# Substitutions in a nanobody against a Thioalkalivibrio helix-hairpin-helix protein

The target was a helix-hairpin-helix DNA-binding motif class 1 domain-containing protein from Thioalkalivibrio.

Target sequence, possibly a single domain: MALGLSLGSPVTAGEQVPVNVNSAPLEELVTLSNVGEVTARAILEHREEHGDFESVQALTEVSGIGERTVEMNLDRIELE

Starting nanobody, numbered sequentially along the chain: EVQLVESGGGLVQPGRSLTLSCAASGFTIDGRYAGWYRQAPGKQRELVAAIFRRNTYYADSVKGRFTISRDNAKNSIYLQMNSLRPEDTALYYCAISDRPGGFASGSGGYDYWGQGTQVTVSS

The two are predicted to dock like this:
Amino acid sequence: MALGLSLGSPVTAGEQVPVNVNSAPLEELVTLSNVGEVTARAILEHREEHGDFESVQALTEVSGIGERTVEMNLDRIELE
Amino acid sequence: EVQLVESGGGLVQPGRSLTLSCAASGFTIDGRYAGWYRQAPGKQRELVAAIFRRNTYYADSVKGRFTISRDNAKNSIYLQMNSLRPEDTALYYCAISDRPGGFASGSGGYDYWGQGTQVTVSS
Repeated sequence: MALGLSLGSPVTAGEQVPVNVNSAPLEELVTLSNVGEVTARAILEHREEHGDFESVQALTEVSGIGERTVEMNLDRIELE
Repeated sequence: EVQLVESGGGLVQPGRSLTLSCAASGFTIDGRYAGWYRQAPGKQRELVAAIFRRNTYYADSVKGRFTISRDNAKNSIYLQMNSLRPEDTALYYCAISDRPGGFASGSGGYDYWGQGTQVTVSS
């Protein structure tokens, strides 16, 4: 049993955990790749001003989030 | 040996459709990032579409006209291209990452690239 726990490579939990961009707080948003505190606050401001993101694609409407940032995070972004 | 082979390009009239295929060998595509890129003469290579599991992203210029898909059983990635326009003329490349979350240096997050298939949209 103990050998099974040591067989795999370490999993980086923070990078593989889904992030709901419509409900996540700042501390979760900053875990997205290429998303720092400034961009994470811009996500929060977008939610307040424009409501929920209706698609993964809509994230590019946020200042500081471009095509590459969305592409890099396709494995983590959730809307619900 | 790892290879990606694109096919399905050609010369077509505006408004027509093409389906591009990307057959992978030497590794399984399941659980990896996949994308289609294109490069027109004199322009930088640009993203057309990307897919990871059920999440997809499309460049604004192709959204609503192109559809990326994958078939794990055939180990292949597809790009359905509808309502083609002259500005879609380019060399189209497929690209696949080595592992999820492993955007490797030097390739913008993709580790394997095909040689490309030409799409020309002209009357």

All structures and binding effects were predicted from computer models rather than measured.

## Step 1: Y33F

Binder Y33, in CDR1, lay against target L74 and D75, hydrogen bonding to the D75 side chain and the M72 and D75 backbone. Here Y33F kept predicted binding steady, and the starting design remained the parent. Phenylalanine touched target E71 and L74 without those bonds, suggesting that the hydroxyl brought little net benefit.

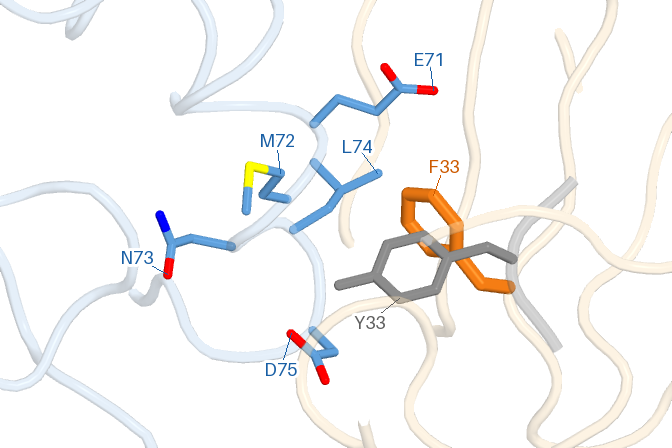
Y33F near target E71, M72, L74 and D75, with the old side chain gray, the new one orange and target residues blue. In every panel, a dashed line is a polar contact in that particular model; only those that persist from model to model count as bonds in the text.

## Step 2: A50N

Binder A50, in CDR2, only grazed target E71 and L74. With A50N, the binder was expected to bind less tightly. The variant could not be placed reliably; perhaps the space was too small for an amide.

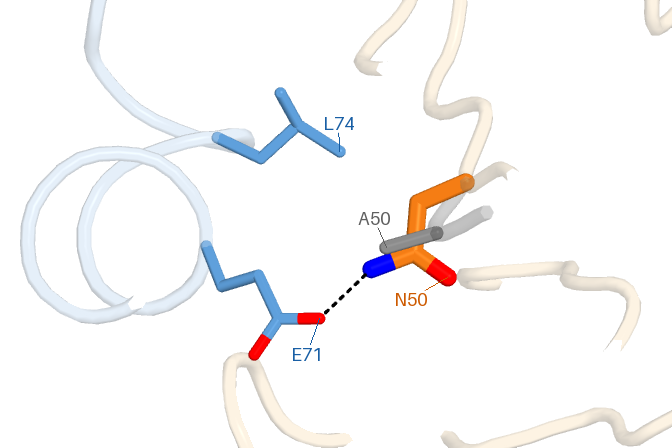
A50N beside target E71 and L74.

## Step 3: Y110F

Binder Y110, in CDR3, rested against target E71 and hydrogen bonded to it. Computed affinity following Y110F turned out lower. The binding geometry was uncertain, but phenylalanine lacks the hydroxyl that bonded to the carboxylate, a likely cause.

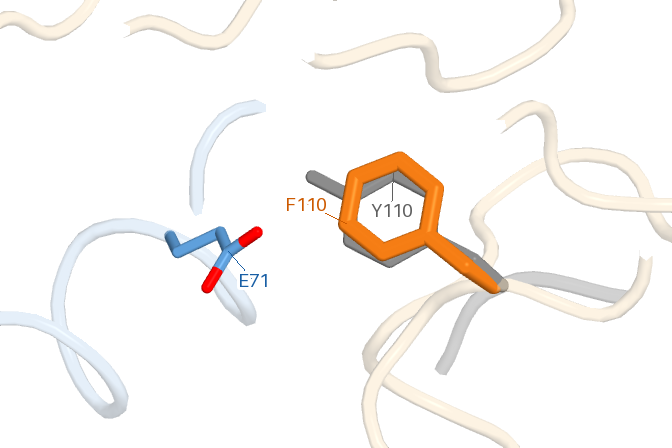
Y110F overlaid on the parent's pose, beside target E71.

## Step 4: G108W

Binder G108, in CDR3, made only glancing contact with target R68. As for G108W, the binder ended up binding worse in the prediction. No dependable complex emerged. The loop may have needed glycine's flexibility or lacked room for an indole.

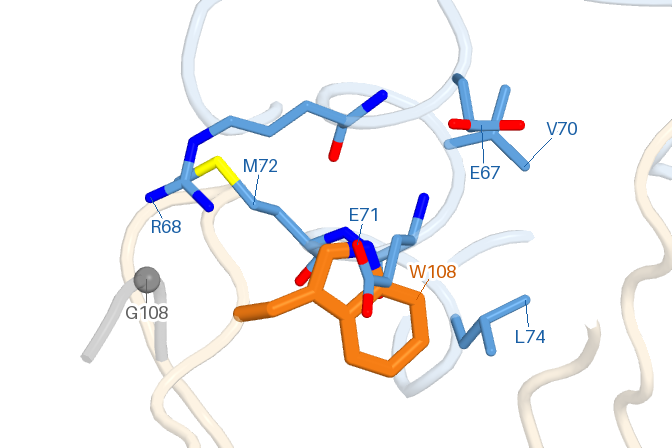
G108W overlaid on the parent's pose, near target E67, R68, E71 and M72.

## Step 5: Y57K

Binder Y57, in CDR2, lay across the target's helical residues Q57, T60, E67 and V70. Here Y57K lowered predicted binding. The variant's placement was unclear. Despite the nearby glutamate, a flexible, charged side chain probably made a poor cover for nonpolar target V70.

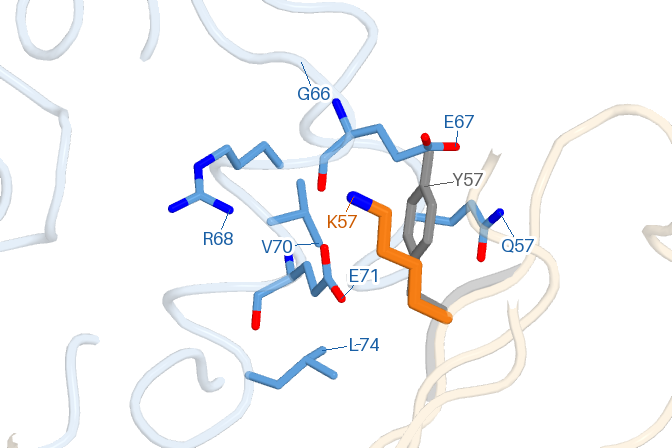
Y57K overlaid on the parent's pose, near target Q57, E67, V70 and E71.

## Step 6: D98T

Binder D98, in CDR3, had no consistent contact with the target. With D98T, the binder was expected to bind less tightly. The modelled complex was unreliable, and contacts did not explain the loss, although the aspartate might have supported the loop's shape.

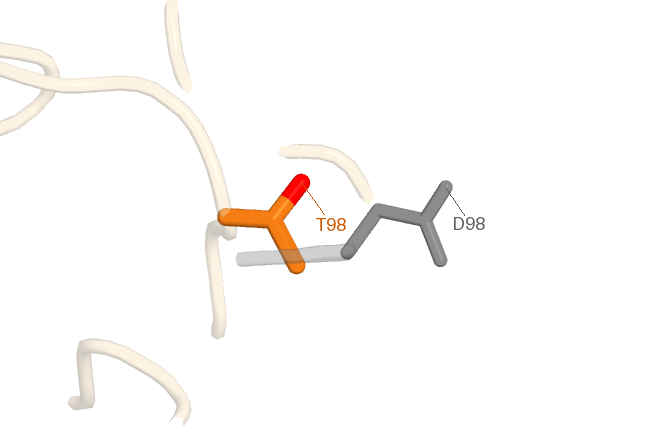
D98T overlaid on the parent's pose, with no target residue close enough to show.

## Step 7: T56V

Binder T56, in CDR2, brushed target Q57 and L74. Predicted affinity following T56V turned out higher, and this variant became the parent. Valine only skimmed the target's V56 and Q57, so contacts did not account for the gain. Replacing a hydroxyl with a methyl may have favored the bound shape of CDR2.

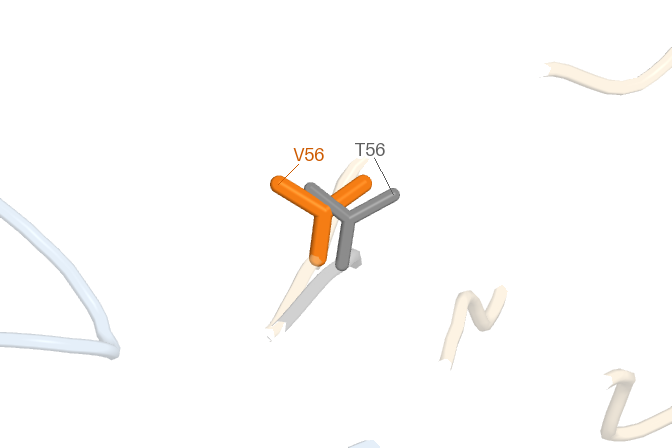
T56V, with no target residue close enough to show.

## Step 8: Y57W

In the new parent, binder Y57 still covered target Q57, T60, E67 and V70. As for Y57W, the modelled binder ended up binding far worse. Its orientation was doubtful, and the fused rings were plausibly too bulky to fit against the helices.

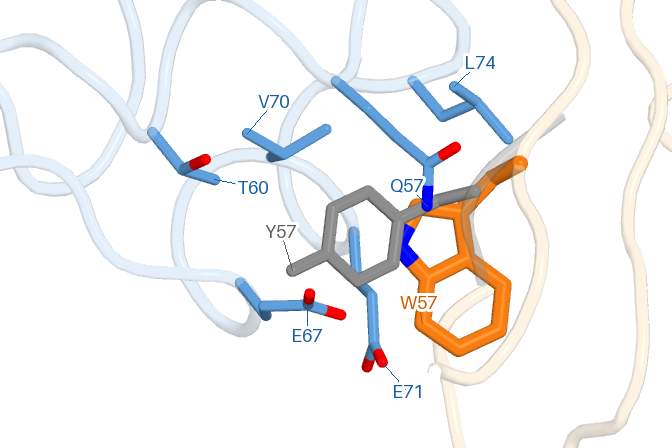
Y57W among target Q57, T60, E67, V70, E71 and L74.

## Step 9: N55K

Binder N55, in CDR2, touched target V56 and hydrogen bonded to the backbone of target L74 and I77. The N55K variant, modelled with the target, was seemingly a much weaker binder. No trustworthy arrangement was found. An amide can both donate and accept hydrogen bonds, a pairing with exposed backbone that lysine probably could not replace.

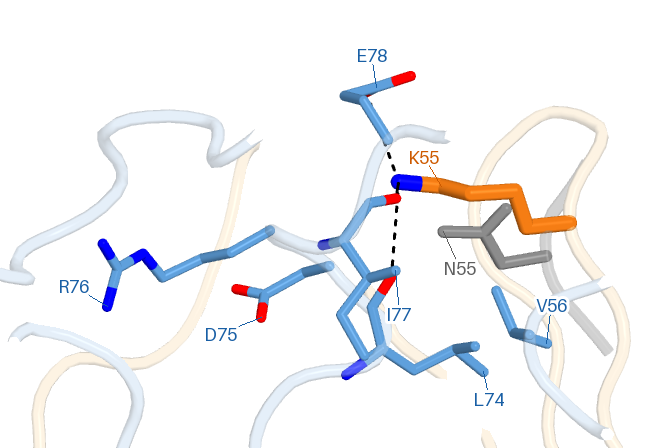
N55K near target V56, L74, D75 and I77.

## Step 10: F52L

Binder F52, in CDR2, leaned on target L74 and D75. Here F52L sharply lowered predicted binding. The new contacts could not be established, but leucine presumably lacked the broad, flat face that the ring presented to this target loop.

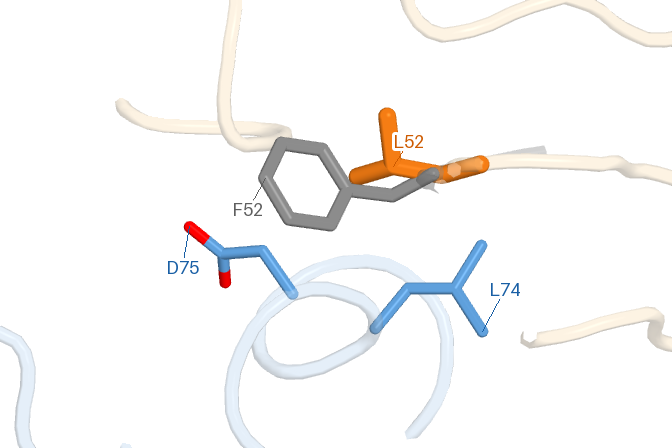
F52L beside target L74 and D75.

## Step 11: Y57I

Isoleucine next replaced binder Y57, whose ring spanned target Q57, T60, E67 and V70. With Y57I, the binder was expected to bind far more tightly, and the substitution joined T56V in the parent.

Isoleucine gave up target T60, kept the other partners and reached E71 and L74. Binder A50 now pressed against target E71, and the backbone of binder D60 bonded to target E67, although this brought two negative charges close. A backbone bond from binder G101 to target D75 disappeared. The compact, branched hydrocarbon probably fitted target V70 and L74 better and let its neighbors settle closer.

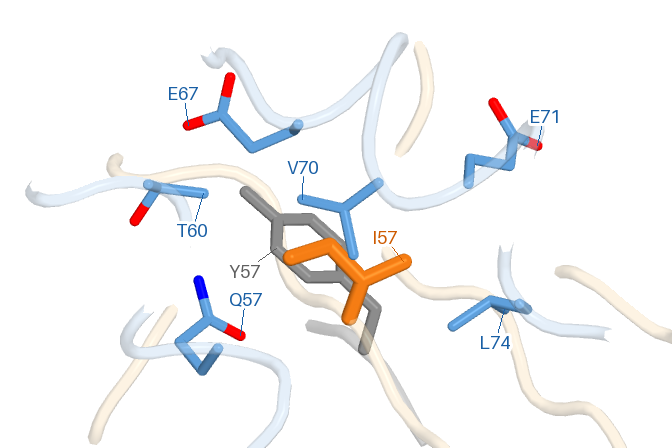
Y57I among target Q57, T60, E67, V70, E71 and L74.

## Step 12: N55G

Binder N55 now touched target V56 and L74, retaining its bonds to the L74 and I77 backbone. Computed affinity following N55G turned out much lower. The complex was poorly defined. As with lysine, loss of the amide was the likely cause.

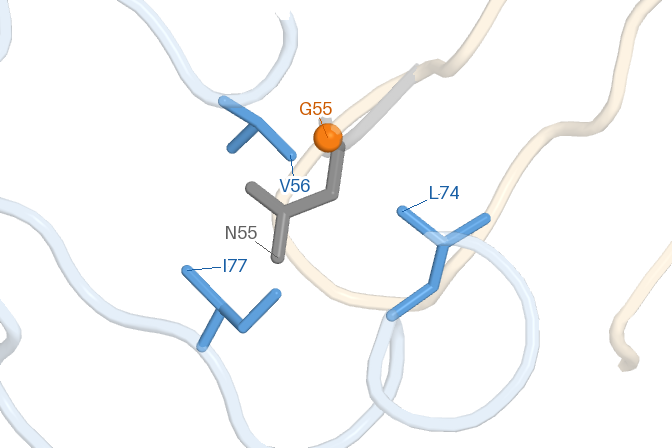
N55G overlaid on the parent's pose, near target V56, L74 and I77.

## Step 13: A104L

Binder A104, in CDR3, scarcely reached target E15. As for A104L, the binder ended up binding far worse in the prediction. Leucine found no lasting partner, and binder Y110 lost its packing against target E71, suggesting that the larger residue disturbed CDR3.

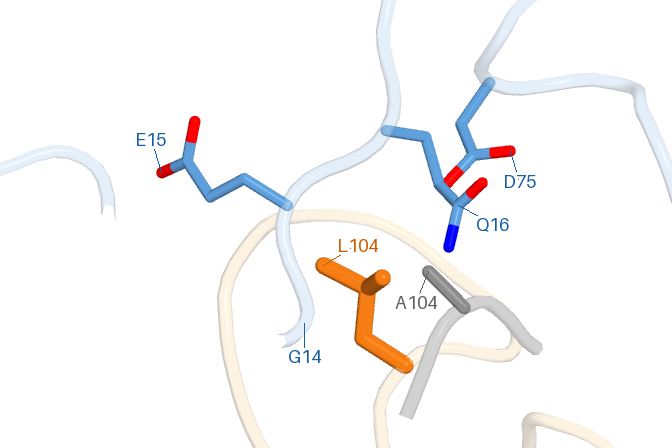
A104L near target G14, E15, Q16 and D75.

## Step 14: Y33L

Binder Y33 contacted target L74 and D75, bonding to the D75 side chain and the backbone of E71, M72, L74 and D75. The modelled Y33L variant was seemingly a stronger binder and became the parent.

Leucine kept only the contact with target L74, while the backbone of binder G102 gained a bond to target D75. Tyrosine's bonds may barely have repaid the cost of burying polar groups, and a smaller side chain may have let CDR3 approach. This agreed with the neutral Y33F result, though that came from a different parent.

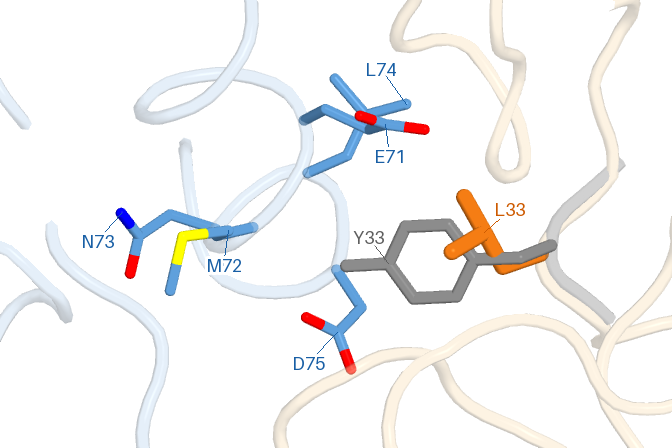
Y33L near target E71, M72, L74 and D75.

## Step 15: A59L

Binder A59, in CDR2, lightly touched target E67. Here A59L kept predicted binding steady and was not retained. Leucine's contact was equally marginal, so its extra carbons probably lay outside the interface.

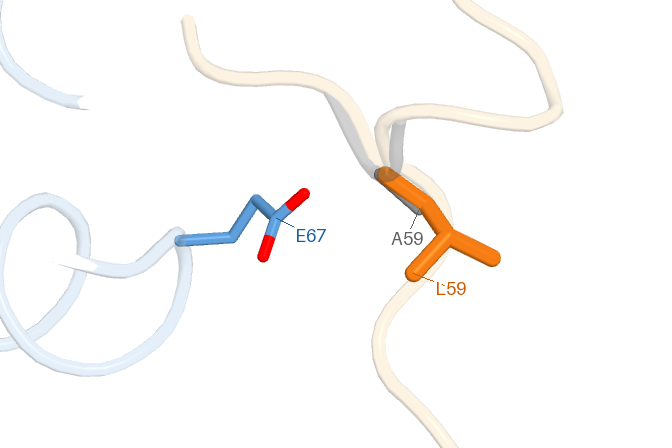
A59L beside target E67.

## Step 16: I51Q

Binder I51, in CDR2, had minimal contact with target L74. With I51Q, the binder was expected to bind about as tightly, leaving the parent unchanged. Glutamine likewise just brushed L74. Binder L47 gained packing against target E67 while binder Y58 lost packing against target Q57, changes that may have cancelled.

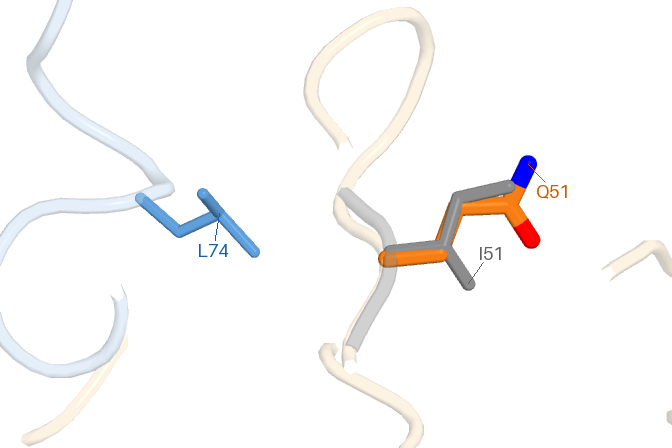
I51Q beside target L74.

## Step 17: A50W

In this parent, binder A50 made only faint contact with target E71 and L74. Predicted affinity following A50W turned out far lower. No clear binding mode emerged. Together with A50N, this suggested a confined space where larger residues pushed the partners apart.

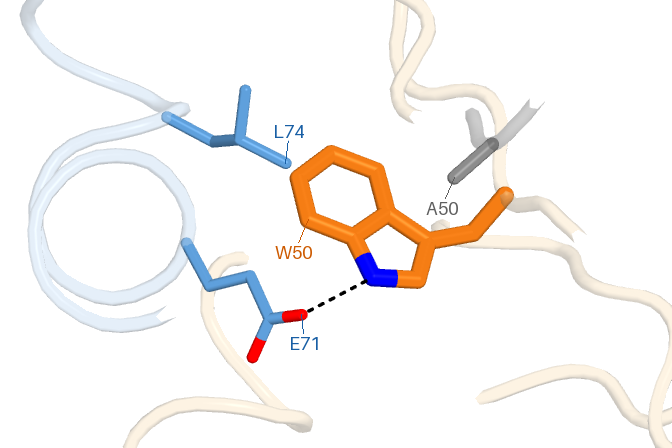
A50W beside target E71 and L74.

## Step 18: I57P

Binder I57 nestled among target Q57, E67, V70, E71 and L74. As for I57P, the modelled binder ended up binding much worse. Its position on the target was unresolved. Although compact and nonpolar, proline has less reach and no backbone NH, and it may have distorted CDR2.

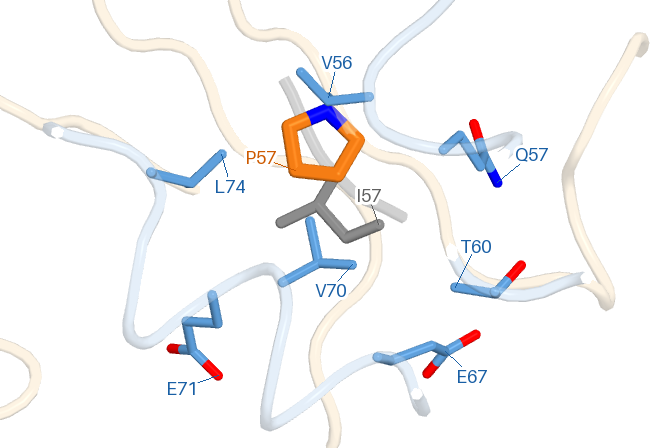
I57P among target Q57, E67, V70, E71 and L74.

## Step 19: Y110W

Binder Y110 still lay against target E71 and hydrogen bonded to it. The modelled Y110W variant was seemingly a much weaker binder. Tryptophan kept a hydrogen bond to E71, but neither it nor binder F103 retained packing there. A donor alone was apparently insufficient without the appropriate ring shape.

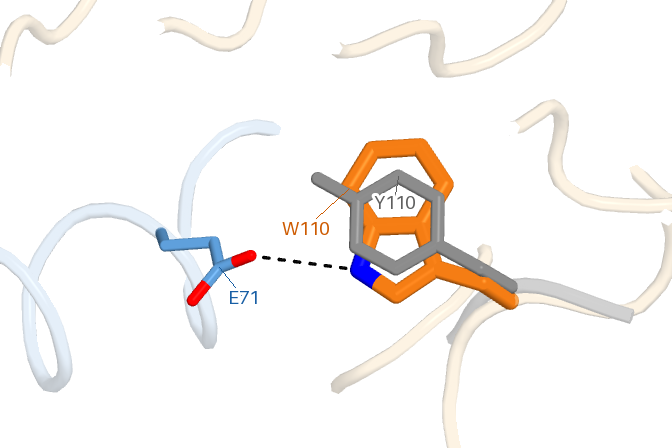
Y110W beside target E71.

## What this target wants from a binder

The best design carried Y33L/T56V/Y57I. It was predicted to bind far better than the start, with a confidently modelled interface.

Final sequence: EVQLVESGGGLVQPGRSLTLSCAASGFTIDGRLAGWYRQAPGKQRELVAAIFRRNVIYADSVKGRFTISRDNAKNSIYLQMNSLRPEDTALYYCAISDRPGGFASGSGGYDYWGQGTQVTVSS

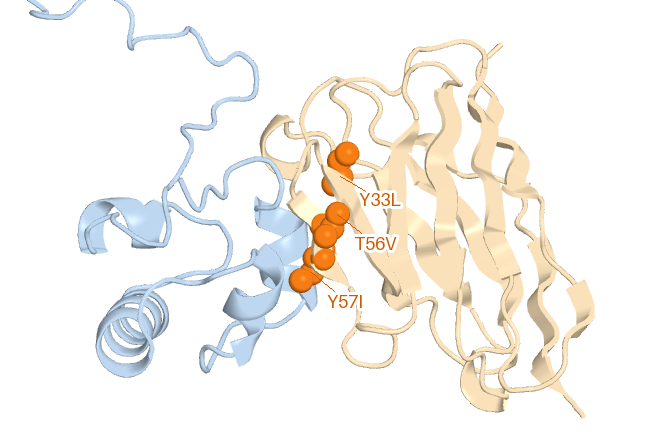
The final complex, with the target pale blue, the binder pale orange and the side chains of Y33L/T56V/Y57I as orange spheres.

The predictions favored closely fitted nonpolar side chains around target V70 and L74: isoleucine at binder position 57, leucine at 33 and phenylalanine at 52. Valine at binder position 56 also helped, probably indirectly.

Around this patch, they favored precisely placed polar groups. The amide of binder N55 paired with the target backbone at L74 and I77, while binder Y37 and Y110 bonded to target E71. Binder F103 covered target R68, E71 and M72, and the binder backbone at Y58, D60 and G102 bonded to target Q57, E67 and D75, respectively.

The predictions disfavored added bulk at binder A50, A104 and G108, the replacements tried at F52, N55, D98 and Y110, and lysine, tryptophan or proline at binder position 57. I51Q and A59L were tolerated without benefit, but sparse contact alone did not make a position safe to change.